Variants of a minibinder against the ZO-3 SH3 domain

The target is the SH3 domain of canine tight junction protein ZO-3.

Target sequence: GDSFYIRTHFELEASPPSGLGFTRGDVFHVLDTLCPGPGPSGARGTHWLAVRMGRDLREQERGIIPNQSRAEQLA

Starting binder sequence: QLYSVVVGNYEIIFESPQQLLRILRRIVREDLFSAAARAFARRIFRKLRRMFPGVPESALEEVLRPTPKEEAEIKKAKAKKKKQ

In silico complex, binder last:
Amino acid sequence: GDSFYIRTHFELEASPPSGLGFTRGDVFHVLDTLCPGPGPSGARGTHWLAVRMGRDLREQERGIIPNQSRAEQLA
Amino acid sequence: QLYSVVVGNYEIIFESPQQLLRILRRIVREDLFSAAARAFARRIFRKLRRMFPGVPESALEEVLRPTPKEEAEIKKAKAKKKKQ
Repeated sequence: GDSFYIRTHFELEASPPSGLGFTRGDVFHVLDTLCPGPGPSGARGTHWLAVRMGRDLREQERGIIPNQSRAEQLA
Repeated sequence: QLYSVVVGNYEIIFESPQQLLRILRRIVREDLFSAAARAFARRIFRKLRRMFPGVPESALEEVLRPTPKEEAEIKKAKAKKKKQ
């Protein structure tokens, strides 16, 4: 399928073990938009599976970031 | 050549208008055509059309319209939610 890249325009603290933290301007390679959220409910439609990208385009850590709807709520 | 559009707190990076349309369809479909996902897709599509005027308005309908299989998935998800 079509993976894609995003740049974040907000910051978020990491939420171990899987929740990635970031600052404004970080770039992620989104691998899966059908991803269960964290916690016991695991509700889909809240998070994306993604890999942080370095400035040299090397893949760094993998985890989850908020999806489009949740990102708007966190603004 | 890379392009980007910003909607809300995310900037989506894409290589072609066709790629962006496929990304939007995936987001909408995987969120079961929710009002929030459809609104997000409409906002991005307006920006895409300004960047690429040759993209037809009908392309948005292809992003937003569920197939019969997808309509069945939406109905199943609504029935499960009501039982909870």

Every structure and effect on binding here is a computed estimate, presumably reasonable but not measured.

1. What happens with Y to R at position 10 and E to K at position 11 of the binder? Predicted affinity falls sharply, so the starting design remains the reference, the best so far. Its Y10 lies against target residues including I6, F10, W48 and P66, and its E11 forms a salt bridge with target R7. The variant cannot be placed reliably, but positive charges probably suit neither that hydrophobic patch nor the arginine.

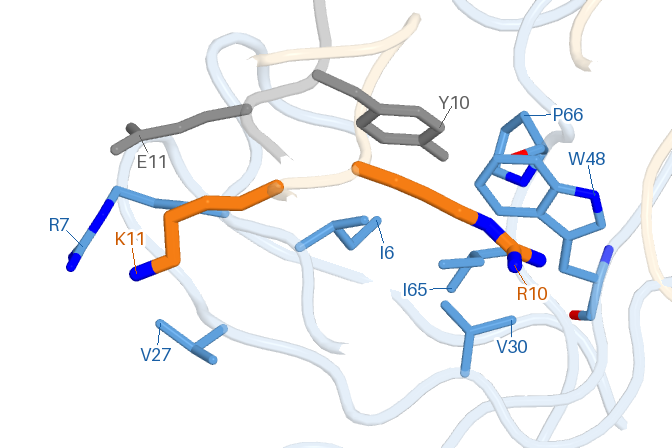
Y to R at position 10 and E to K at position 11 on the reference pose, with old side chains gray, new ones orange and target residues, including R7 and W48, blue. Dashes in these pictures mark polar contacts in a single prediction; the text goes by what most predictions agree on, which may be fewer bonds.

2. How does the binder fare with E to D at position 30 and D to S at position 31? It underperforms in silico, and neither substitution is kept. Binder E30 hydrogen-bonds to target T33 and the L34 backbone, whereas the shorter D30 holds no lasting contact. Position 31 only grazes the target either way.

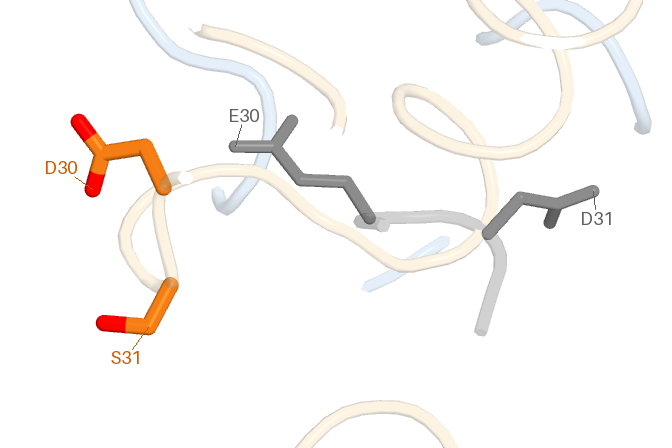
E to D at position 30 and D to S at position 31, overlaid on the new pose, with no target residue near enough to draw.

3. What does E to D at position 30 do alone? The predicted effect is negative, and the reference stands. D30 again lets go of target T33 and L34, and binder I27 leaves target W48. New contacts, from binder R26 to target D2 and binder F33 to target T33, apparently do not compensate.

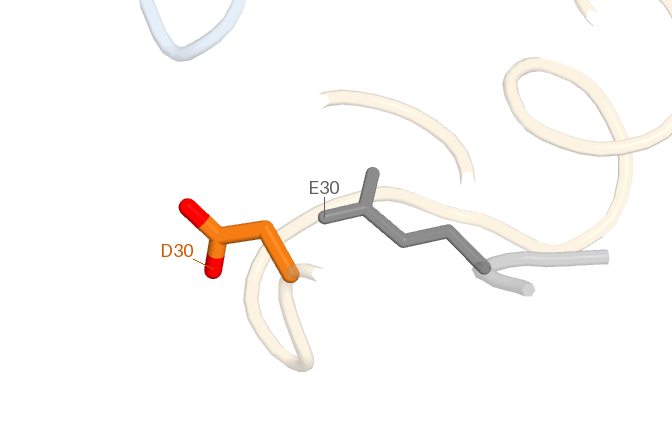
E to D at position 30, overlaid on the new pose, with no target residue in drawing range.

4. What about I to S at position 12 with E to K at position 30? The predicted loss is large, and both are dropped. With no dependable pose, contacts cannot explain it. Binder I12 only brushes the target, so serine might instead unsettle the binder's strand, while lysine might forfeit the glutamate's hydrogen bonds.

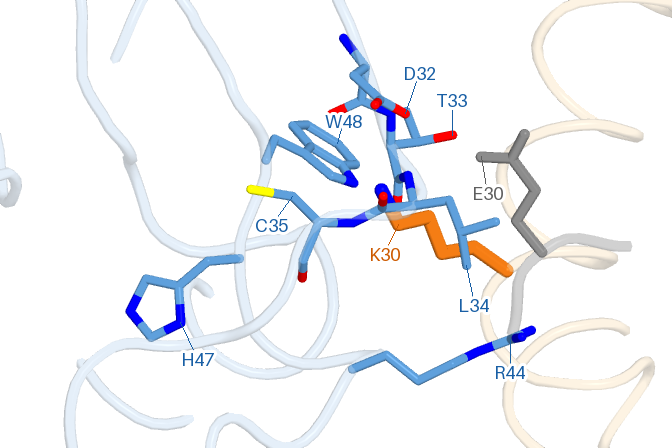
E to K at position 30 on the reference pose, beside target D32, T33, L34 and R44.

5. Does R to K at position 26 matter? Predicted binding is stronger, and this variant becomes the reference. In the binder's first helix, R26 hydrogen-bonds to the backbone of target D2 and L31, whereas K26 rests against target D2 and T33. The slimmer lysine may fit better while keeping a positive charge near the aspartate.

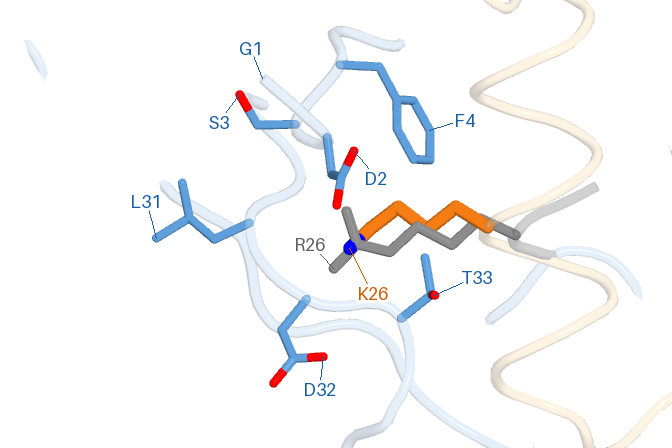
R to K at position 26, with target D2, L31 and T33.

6. What follows from D to G at position 31 with L to V at position 32? Predicted affinity falls, leaving the reference in place. Binder L32 leans on target R44, but neither new residue keeps a stable contact, and binder I27 loses target W48. Valine's shorter reach or glycine's flexibility at the helix end could be responsible.

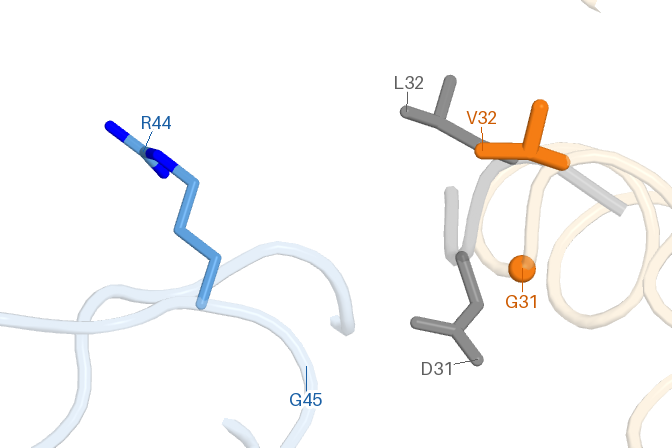
D to G at position 31 and L to V at position 32, near target R44 and G45.

7. How does V to S at position 6 compare? It brings a predicted loss and is set aside. Binder V6 sits against target H9, which the smaller, polar serine scarcely reaches, suggesting that nonpolar bulk helps here. Binder L32 also parts from target R44.

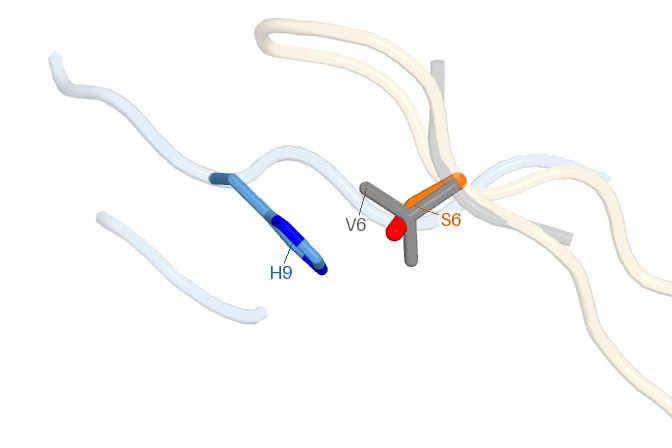
V to S at position 6, beside target H9.

8. What if K to R at position 26 accompanies D to G at position 31? Predicted binding is weaker, so the reference holds. Binder R26 still meets target D2 and T33 and adds a hydrogen bond to the D2 backbone. However, binder positions 31 and 32 lose a faint contact with target G45 and packing against target R44, respectively. This round cannot separate the substitutions' effects.

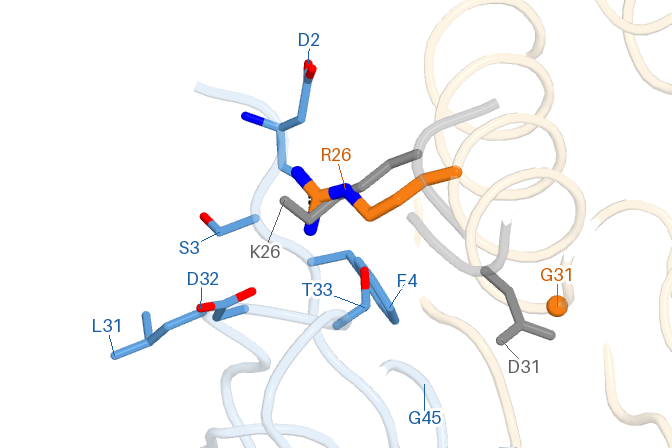
K to R at position 26 and D to G at position 31, with target D2, T33 and G45.

9. What comes of I to V at position 13 with K to Y at position 26? The predicted effect is strongly negative, and neither is retained. Binder V13 preserves backbone pairing with target Y5 but lacks isoleucine's contact with target I6. Binder Y26 keeps target T33 but loses D2. Both reduced packing and the missing positive charge may contribute.

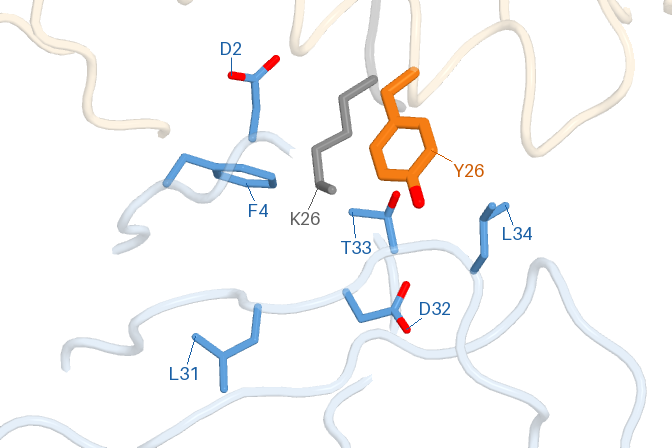
K to Y at position 26, near target D2, F4 and T33.

10. And N to G at position 9 with I to T at position 23? The pair outperforms in silico and becomes the reference. Binder G9 gives up asparagine's contacts with target F10 and A71 but keeps the backbone hydrogen bond to target H9, while binder G8 gains one to target E72. Position 23 meets target F4 either way. Glycine may let the loop settle, outweighing packing lost elsewhere, though neither substitution is tested alone.

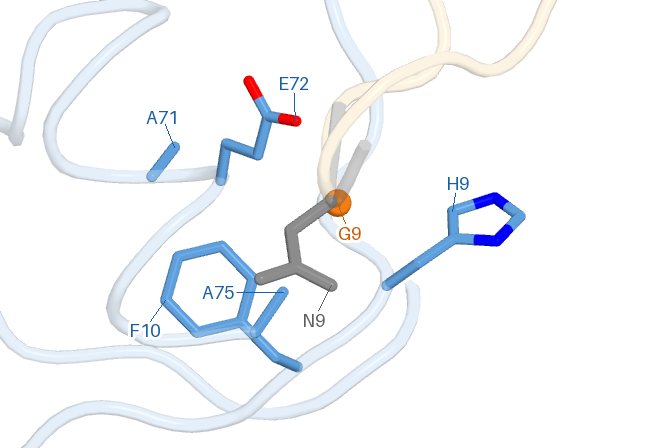
N to G at position 9, with target H9, F10, A71 and E72.

11. What is the effect of G to Y at position 8 with G to R at position 9? Predicted affinity falls steeply, and both glycines stay. Binder R9 adds packing against target F10, A71 and A75, but binder Y8 touches target E72 without the backbone hydrogen bond. Loop geometry seems to matter more than added surface.

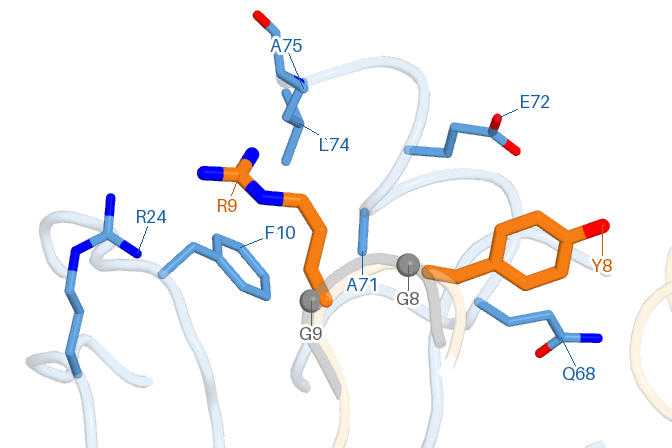
G to Y at position 8 and G to R at position 9, near target F10, A71, E72 and A75.

12. How do Y to T at position 10 and R to Y at position 43 fare? Predicted binding is much weaker, and the reference is unchanged. Of the broad target patch under binder Y10, threonine reaches only I6, and the hydrogen bond to the target P66 backbone disappears. Target E72 loses both its salt bridge with binder R43 and its backbone bond with binder G8. Either substitution could be costly.

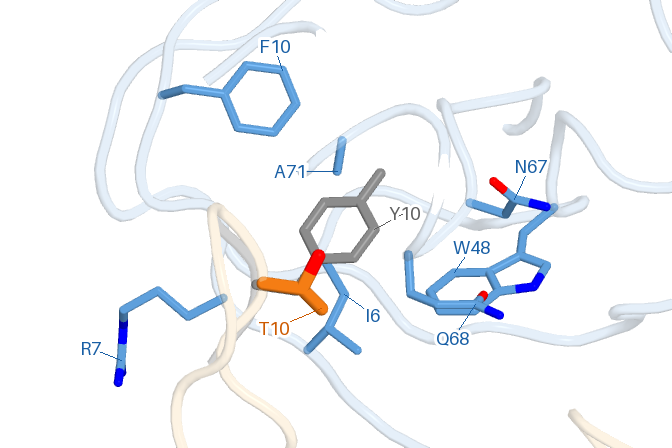
Y to T at position 10, among target I6, F10, W48 and A71.

13. What does K to R at position 26 do by itself? The variant underperforms in silico, so lysine stays. Both residues lie against target D2, and arginine even adds a hydrogen bond to its backbone, so the contacts do not explain the preference.

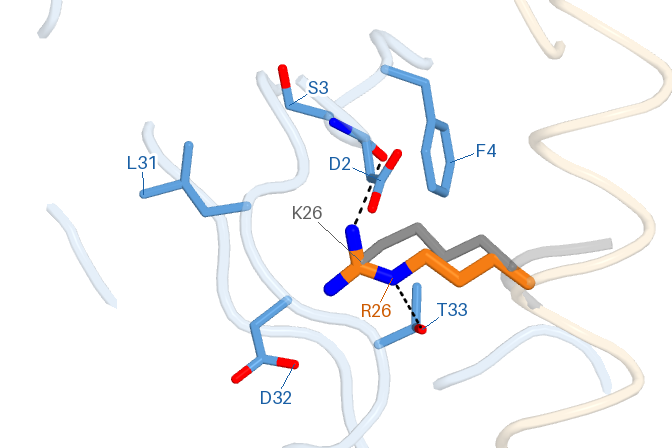
K to R at position 26, beside target D2, L31 and T33.

14. What happens when K to R at position 26 joins E to D at position 30? A large predicted loss follows, and neither carries forward. Binder R26 forms a salt bridge with target D2, but binder D30 disengages from target T33 and L34, and binder I27 from target W48. These losses echo round 3 and plausibly outweigh the new contacts.

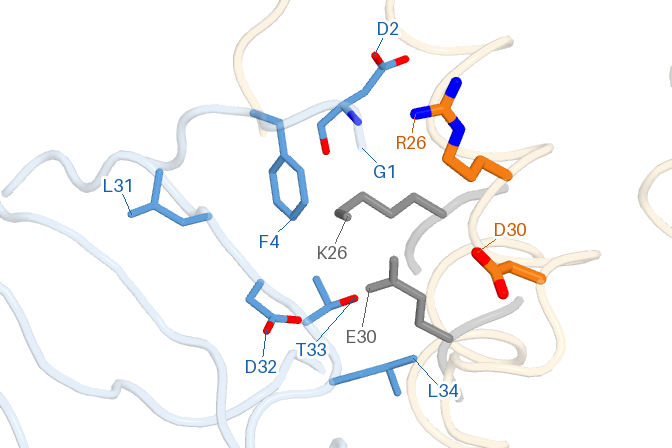
K to R at position 26 and E to D at position 30, with target D2, T33 and L34.

15. What about T to I at position 23 with E to D at position 30? Predicted affinity rises, making this the reference. Binder I23 meets target F4, as threonine does, and binder I27 gains target Q68. Here D30 maintains hydrogen bonds to target T33 and the L34 backbone. Isoleucine may help seat the helix, but it is also present in rounds 2 and 3, where D30 disengages, so binder G9 or K26 probably matters too.

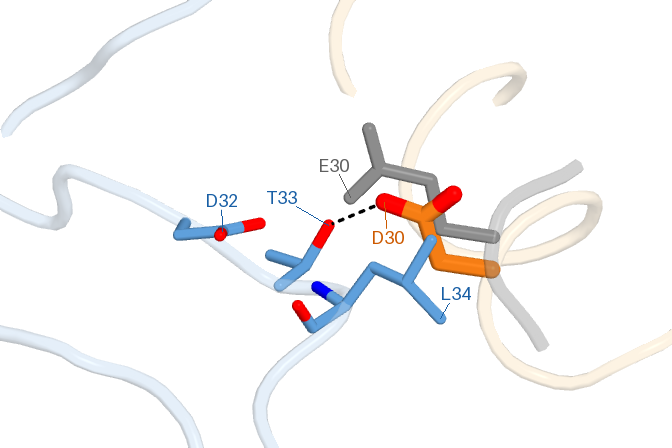
E to D at position 30, beside target D32, T33 and L34.

16. How does the binder respond to G to M at position 9 with Y to L at position 10? It underperforms in silico by a wide margin, and both are dropped. Binder M9 adds contacts with target F10, A71 and A75, but binder L10 retains only target W48 and Q68 and cannot supply tyrosine's hydrogen bond. Binder G8 also loses target E72. Poorer coverage and a shifted loop are both plausible causes.

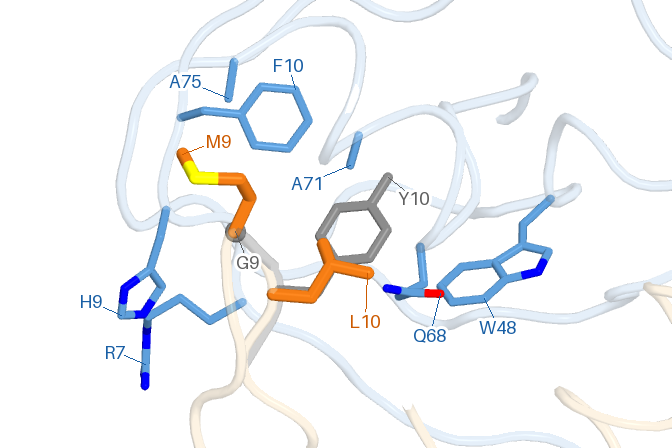
G to M at position 9 and Y to L at position 10, with target F10, W48, Q68 and A71.

The best of the series is the round 15 design, with far stronger predicted binding than the start. It carries N to G at position 9, R to K at position 26 and E to D at position 30.

Final sequence: QLYSVVVGGYEIIFESPQQLLRILRKIVRDDLFSAAARAFARRIFRKLRRMFPGVPESALEEVLRPTPKEEAEIKKAKAKKKKQ

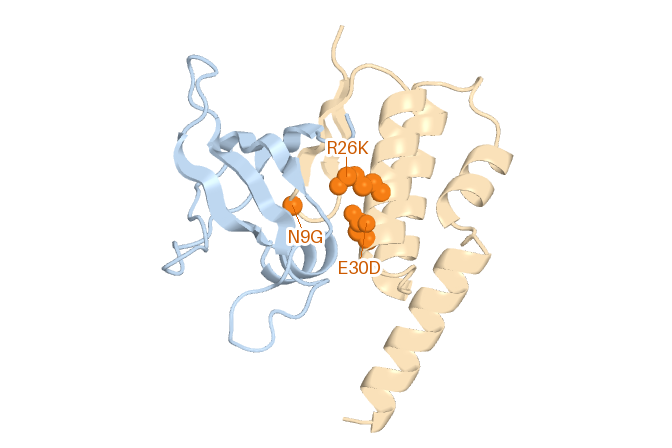
The final complex, with the target pale blue, the binder pale orange and side chains that differ from the start as orange spheres.

The predictions favor a binder strand that pairs with the target's backbone at Y5 and R7. Along it, they favor tyrosine at position 10 to cover the hydrophobic patch around target W48, glutamate at 11 facing target R7, and isoleucine at 13, although these are only tested in paired substitutions. Nearby, they favor valine at 6 against target H9 and glycines at 8 and 9.

In the binder's helices, the favored design has isoleucines at 23 and 27 against target F4, lysine rather than arginine at 26, and arginine at 43 opposite target E72. Position 30 calls for a side chain that hydrogen-bonds to target T33 and L34, which aspartate manages only in some sequence backgrounds. The predictions argue against replacing binder Y10, crowding the glycine loop, putting lysine at 11 or 30, or trimming the nonpolar side chains at 6, 13 and 32.